The starting design is an antibody Fv set against a bacterial polymer-forming cytoskeletal protein, or possibly one domain of it.

Target sequence: MSDVIVIDGDMTTFKPSFGAATVVVRPGRITASGKARVLGKLACVVGDETSVSVAGCMYSAGPYSIPGTGTLSIASLAANQQAGTCQTGSKKLLLKGGSFTARFTVSVPAMQPPPGPGSPIPDPTPTYSGSGSFVATDATVKAG

Starting design: VH: EVQLVESGGGLVQPGGSLRLSCAASGFEIDDYPMSWVRQAPGKGLEWVATIYHDGSKIYYLDSVKGRFTISRDSSKNTLYLQMNSLRAEDTAVYYCAPSNLFGFIYWGQGTLVTVSS VL: DIQMTQSPSSLSASVGDRVTITCKASQNIYRRVAWYQQKPGKAPKTLIYLGNRLFTGVPSRFSGSGSGTDFTLTISSLQPEDFATYFCLQDLNYPWTFGQGTKVEIK

All structures and binding effects described here come from computation, not from experiments. Numbering runs sequentially along each chain, and residues marked heavy-chain or light-chain belong to the antibody.

Heavy-chain Asp31 and Tyr32 rest against target Lys15 and Pro16, respectively, while heavy-chain Phe102 covers target Val24 and Met58. Light-chain Leu50 and Arg53 meet the same methionine. Along the target's loops, light-chain Tyr30 lies against Ile66, light-chain Arg32 touches Pro67 and hydrogen-bonds to the Ser65 backbone, and light-chain Leu92 sits against Ser65 and Pro113.

## Variant 1

What does light-chain Asn93Arg do in CDR-L3?

Prediction: The modelled interaction gets stronger. Asparagine only grazes target Ser65, whereas arginine lies against target Pro113 and hydrogen-bonds to the backbone of Pro113 and Pro114. Reaching this proline-rich loop probably accounts for the gain, and the replacement enters the working design.

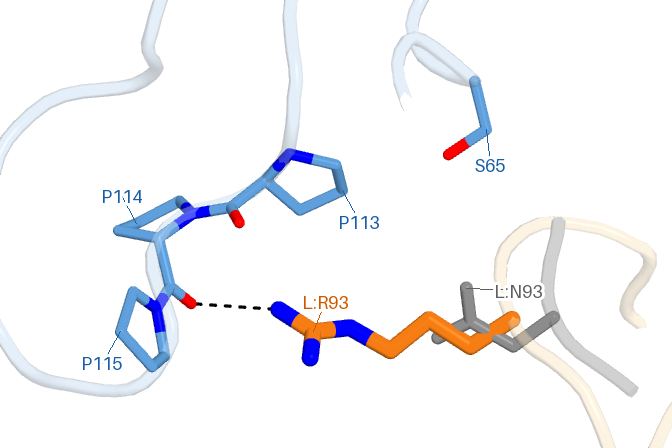
Light-chain Asn93Arg near target Ser65 and Pro113 to Pro115, with the old side chain gray, the new one orange and target residues blue. Each close-up shows one of several predicted models, with close polar atoms joined by dashes; a bond that most other predictions lack is treated as absent in the text.

## Variant 2

How do heavy-chain Leu101Glu and light-chain Arg93Gly fare together?

Prediction: The pair is strongly disfavored by the calculation and is dropped. In CDR-H3, the leucine nestles against target Val24, Met58, Tyr59 and Ser60. Glutamate would bring charge to this largely nonpolar patch, while glycine removes the side chain that reaches target Pro113. The variant cannot be placed reliably on the target, and either replacement could be responsible.

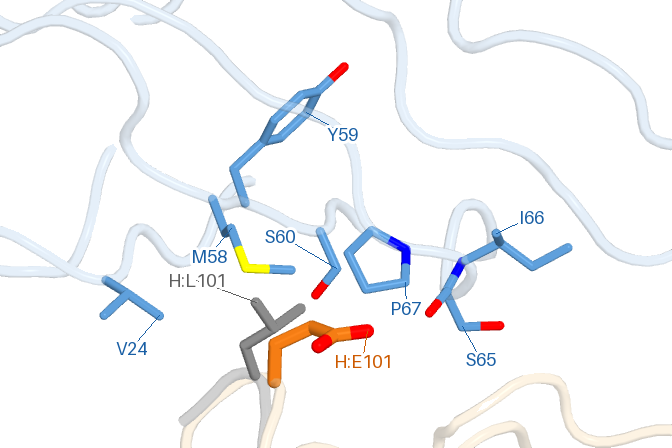
Heavy-chain Leu101Glu, overlaid on the earlier design's pose, with target Val24, Met58 to Ser60 and Ser65 to Pro67.

## Variant 3

What follows from light-chain Tyr30Leu in CDR-L1?

Prediction: Predicted affinity is much lower, so tyrosine stays. It leans on target Ile66, and with leucine no dependable binding arrangement emerges. Hydrophobic character alone seems insufficient here, perhaps because leucine lacks the reach and flat face of the ring.

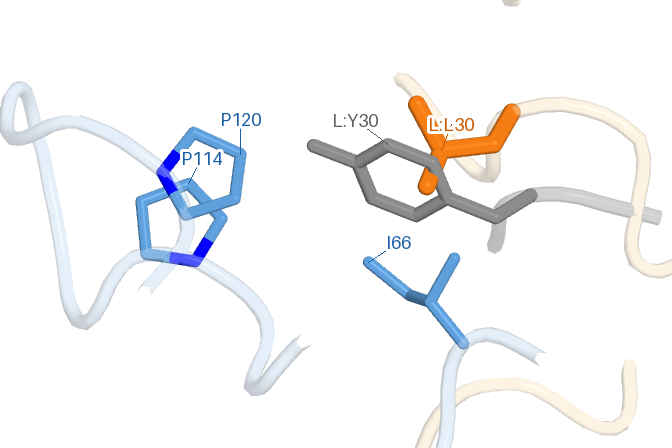
Light-chain Tyr30Leu beside target Ile66, Pro114 and Pro120.

## Variant 4

How does the design respond to light-chain Gly51Ala in CDR-L2?

Prediction: It is about level by the score. Neither residue makes lasting contact with the target, so the added methyl group appears to have nothing to engage. The working design keeps glycine.

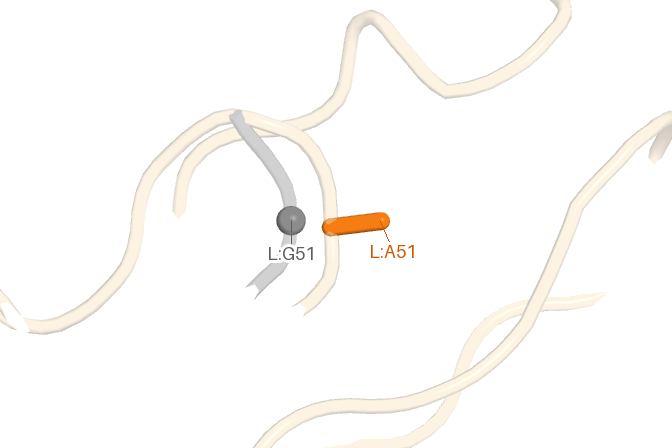
Light-chain Gly51Ala, with no target residue near enough to show.

## Variant 5

What is the effect of light-chain Leu92Glu in CDR-L3?

Prediction: The replacement is computed to be highly unfavorable. Leucine fits against target Ser65 and Pro113, and its backbone hydrogen-bonds to that serine. The glutamate variant has no trustworthy placement, plausibly because burying a carboxylate beside a proline ring is costly. Leucine remains.

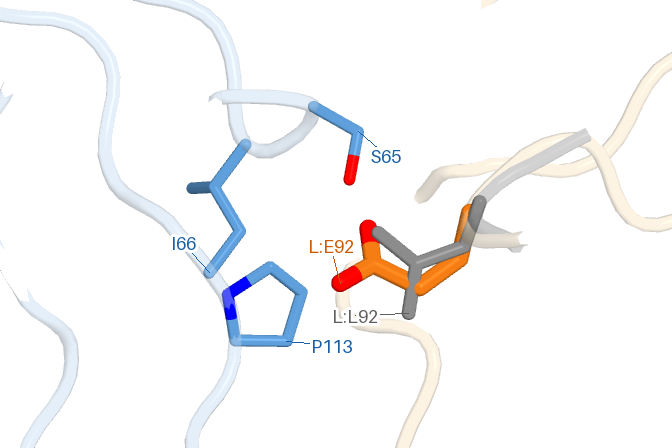
Light-chain Leu92Glu, overlaid on the earlier design's pose, with target Ser65, Ile66 and Pro113.

## Variant 6

What happens with light-chain Tyr30Asp?

Prediction: The modelled interaction gets far weaker, and the replacement is discarded. Short, charged aspartate is an unlikely substitute for a ring lying on target Ile66, and the antibody's position becomes uncertain. Since leucine also fares badly, this site appears to prefer a large aromatic side chain.

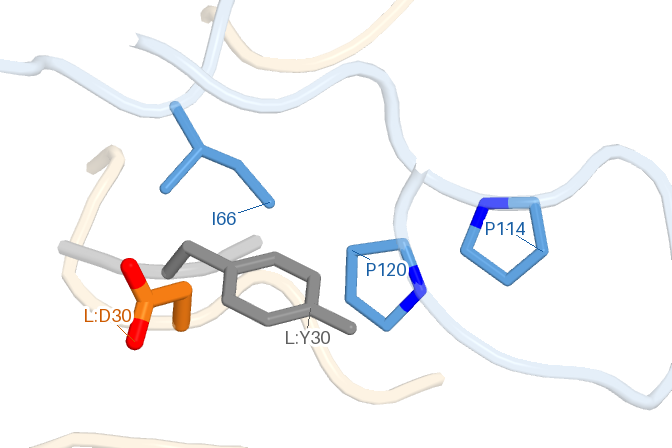
Light-chain Tyr30Asp beside target Ile66, Pro114 and Pro120.

## Variant 7

Where does light-chain Leu50Met, in CDR-L2, leave the design?

Prediction: Predicted affinity is essentially unchanged. Leucine touches target Met58, whereas methionine touches target Pro67. Elsewhere, heavy-chain Asp31 and His53 lose their packing against target Lys15 and Ser17, respectively. These shifts may offset one another or simply matter little, and leucine is retained.

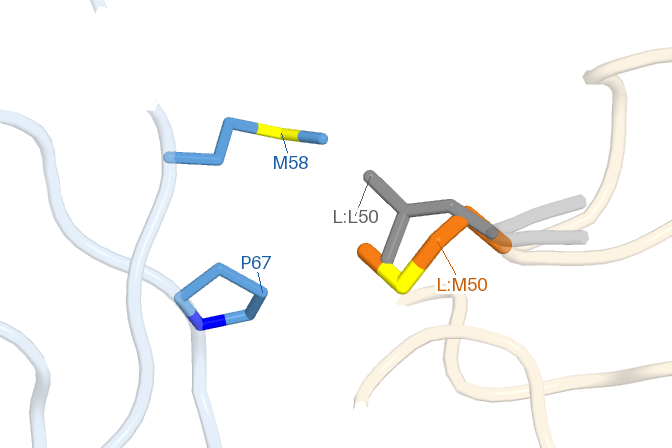
Light-chain Leu50Met with target Met58 and Pro67.

## Variant 8

What comes of combining heavy-chain Tyr52Arg in CDR-H2 with heavy-chain Phe102Gln in CDR-H3?

Prediction: This variant is far superior by the score, and both replacements join the working design. Tyrosine brushes target Ala20 and Gly62, and arginine adds only a glancing contact with target Thr22. Glutamine keeps phenylalanine's contact with target Val24 but gives up Met58.

Other residues adjust too. Heavy-chain His53 gains a hydrogen bond to target Thr22, light-chain Leu50 reaches target Pro67, and light-chain Arg93 loses its hydrogen bond to the target's Pro113 backbone. Exchanging rigid rings for flexible polar side chains may let the loops settle more closely, but neither replacement can be credited alone.

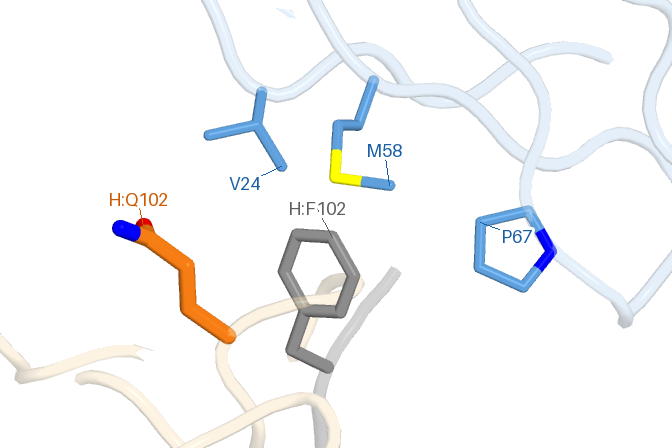
Heavy-chain Phe102Gln with target Val24, Met58 and Pro67.

## Variant 9

How does heavy-chain His53Asn play out in CDR-H2?

Prediction: Predicted affinity is higher. Both residues touch target Ser17 and hydrogen-bond to the target's Gly19 backbone. Asparagine gives up the bond to target Thr22 but forms others to Ser17 and the Ala21 backbone, while heavy-chain Asp54 comes to rest on target Gly19. The compact amide, able to donate and accept hydrogen bonds, seems well matched to this stretch of the target. It is carried forward.

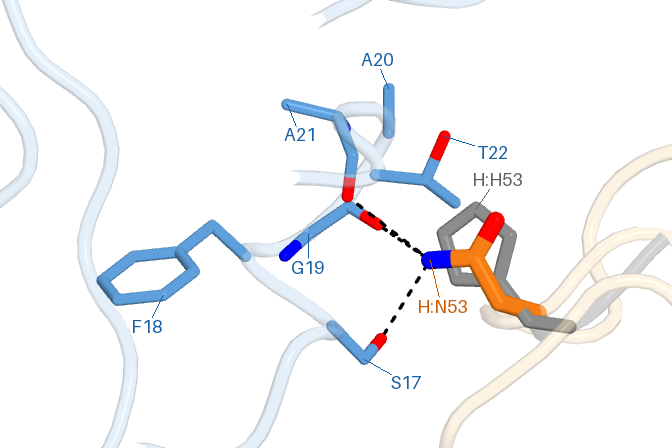
Heavy-chain His53Asn alongside target Ser17 to Thr22.

## Variant 10

What does light-chain Leu92Phe bring?

Prediction: The variant is markedly inferior by the score, so leucine stays. Phenylalanine still meets target Ser65 and Pro113 and adds Ile66, but the backbone hydrogen bond to Ser65 disappears. Heavy-chain Asn53 also loses its bond to target Ala21, heavy-chain Asp54 leaves target Gly19, and light-chain Tyr30 parts from target Pro120. The bulkier ring may nudge the whole antibody out of position.

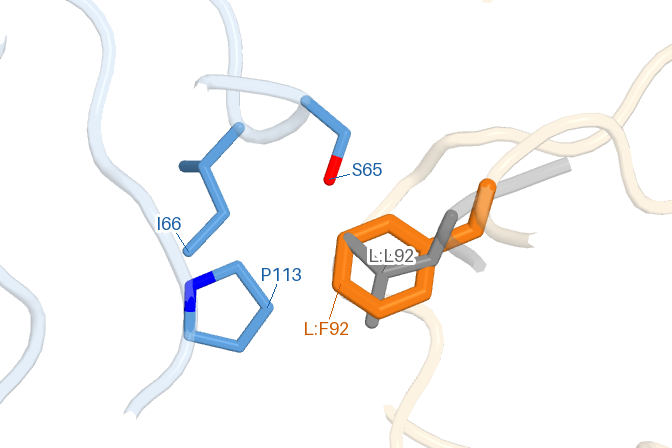
Light-chain Leu92Phe with target Ser65, Ile66 and Pro113.

## Variant 11

What results from heavy-chain Asp30Gly in CDR-H1?

Prediction: The calculation shows no clear preference. Aspartate and glycine both merely skim target Ser17, suggesting that this side chain contributes little. The replacement is not adopted.

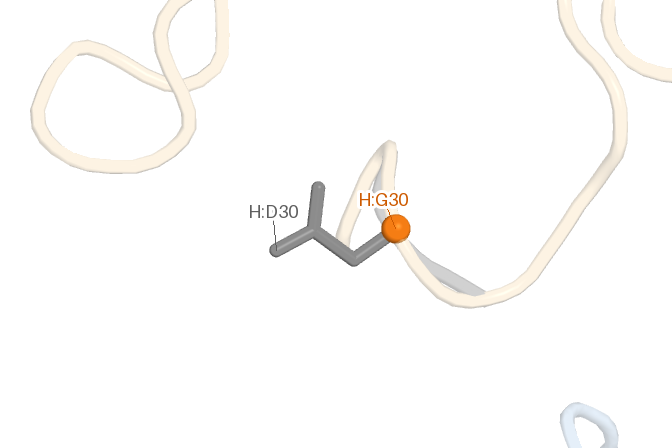
Heavy-chain Asp30Gly, with no target residue close enough to be drawn.

## Variant 12

How does light-chain Arg53Tyr fare in CDR-L2?

Prediction: The modelled interaction is about as strong as before. Arginine lies against target Met58, while tyrosine finds no consistent partner. That contact therefore looks dispensable, though the working design keeps arginine.

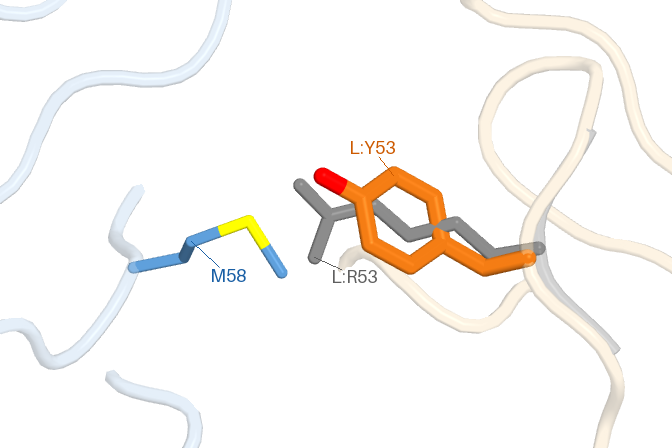
Light-chain Arg53Tyr near target Met58.

## Variant 13

What does heavy-chain Asn100Ser do in CDR-H3?

Prediction: It is computed to be roughly neutral. A faint contact with target Val24 gives way to a faint one with target Thr22, so neither small polar residue appears to bear much of the interface. Asparagine remains.

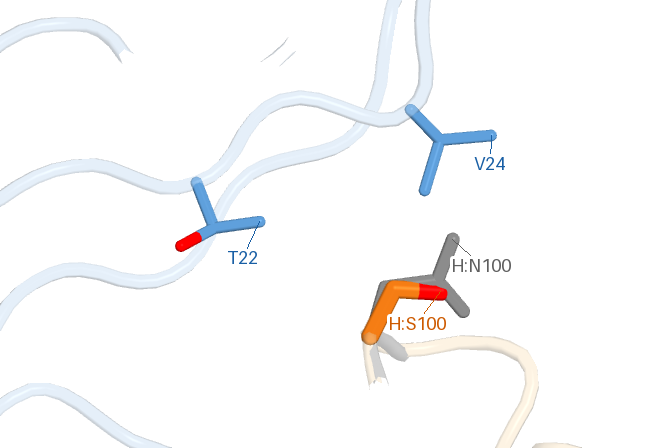
Heavy-chain Asn100Ser near target Thr22 and Val24.

## Variant 14

What happens when light-chain Arg31Asn accompanies light-chain Arg93Ile?

Prediction: Predicted affinity hardly moves, and neither replacement is kept. In CDR-L1, arginine has no stable target contact and asparagine just grazes target Pro67. In CDR-L3, isoleucine preserves the packing against target Pro113 but loses the hydrogen bond to the Pro114 backbone. From this pair alone, small effects cannot be told from opposing ones.

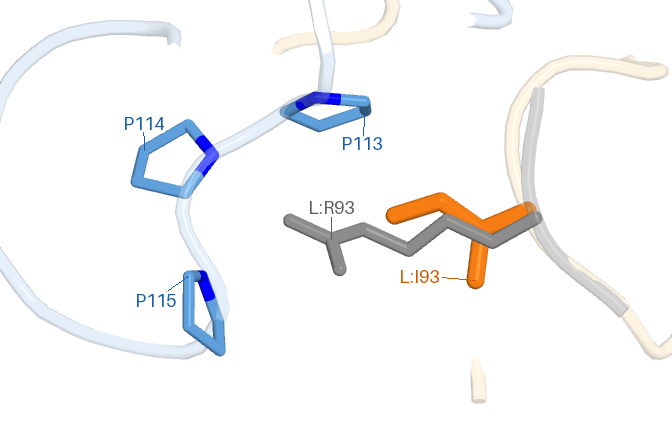
Light-chain Arg93Ile with target Pro113, Pro114 and Pro115.

## Variant 15

What does light-chain Arg93Ile do by itself?

Prediction: It roughly ties with the working design by the score, and arginine stays. Isoleucine again rests on target Pro113 without bonding to Pro114. This suggests that neither the positive charge nor the hydrogen bond is essential when a side chain covers the proline.

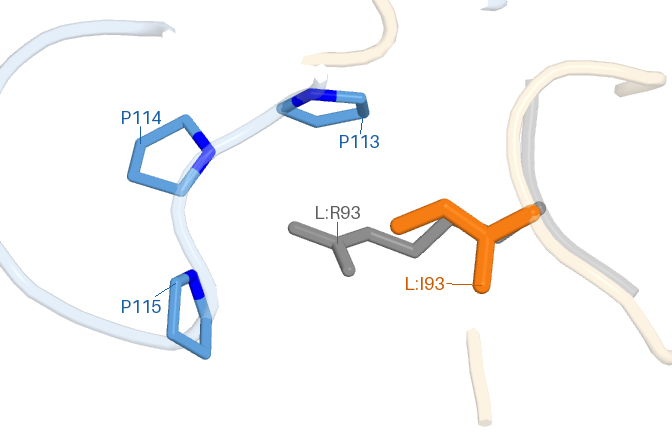
Light-chain Arg93Ile beside target Pro113 to Pro115.

## The resulting design

The best design overall is variant 9, which carries heavy-chain Tyr52Arg, His53Asn and Phe102Gln with light-chain Asn93Arg. Its predicted affinity is much higher than the starting design's, and its interface is modelled with confidence.

Final sequence: VH: EVQLVESGGGLVQPGGSLRLSCAASGFEIDDYPMSWVRQAPGKGLEWVATIRNDGSKIYYLDSVKGRFTISRDSSKNTLYLQMNSLRAEDTAVYYCAPSNLQGFIYWGQGTLVTVSS VL: DIQMTQSPSSLSASVGDRVTITCKASQNIYRRVAWYQQKPGKAPKTLIYLGNRLFTGVPSRFSGSGSGTDFTLTISSLQPEDFATYFCLQDLRYPWTFGQGTKVEIK

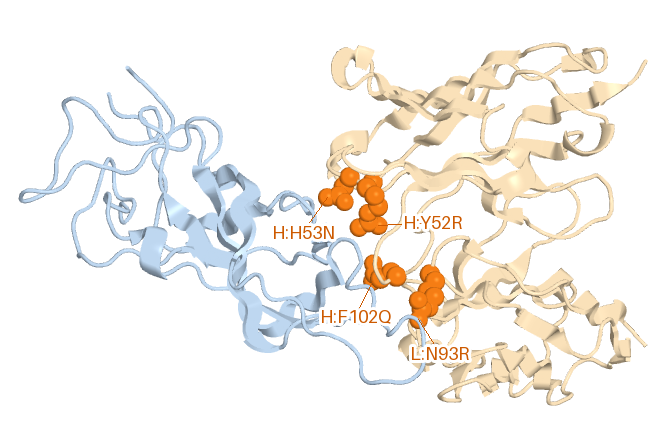
The whole final complex, with the target pale blue, the antibody pale orange and the side chains that differ from the start as orange spheres.

## What this target wants

The predictions favor a binder that combines hydrogen bonding around target Ser17 to Ala21 with close packing on the nearby nonpolar surfaces. For the former, they prefer asparagine to histidine at heavy-chain 53. For the latter, they favor tyrosine at light-chain 30 against target Ile66, leucine at light-chain 92 against target Ser65 and Pro113, and a side chain at light-chain 93 that reaches target Pro113, whether arginine or isoleucine. Heavy-chain Leu101 spans the patch around target Val24 and Met58, although it is never replaced alone. Heavy-chain Arg52 and Gln102 are favored as a pair over the original aromatic residues.

The calculations argue against leucine or aspartate at light-chain 30, against glutamate or a bulky ring at light-chain 92, and against combining heavy-chain Glu101 with light-chain Gly93. The replacements tried at heavy-chain 30 and 100 and at light-chain 31, 50, 51 and 53 make little difference to predicted binding.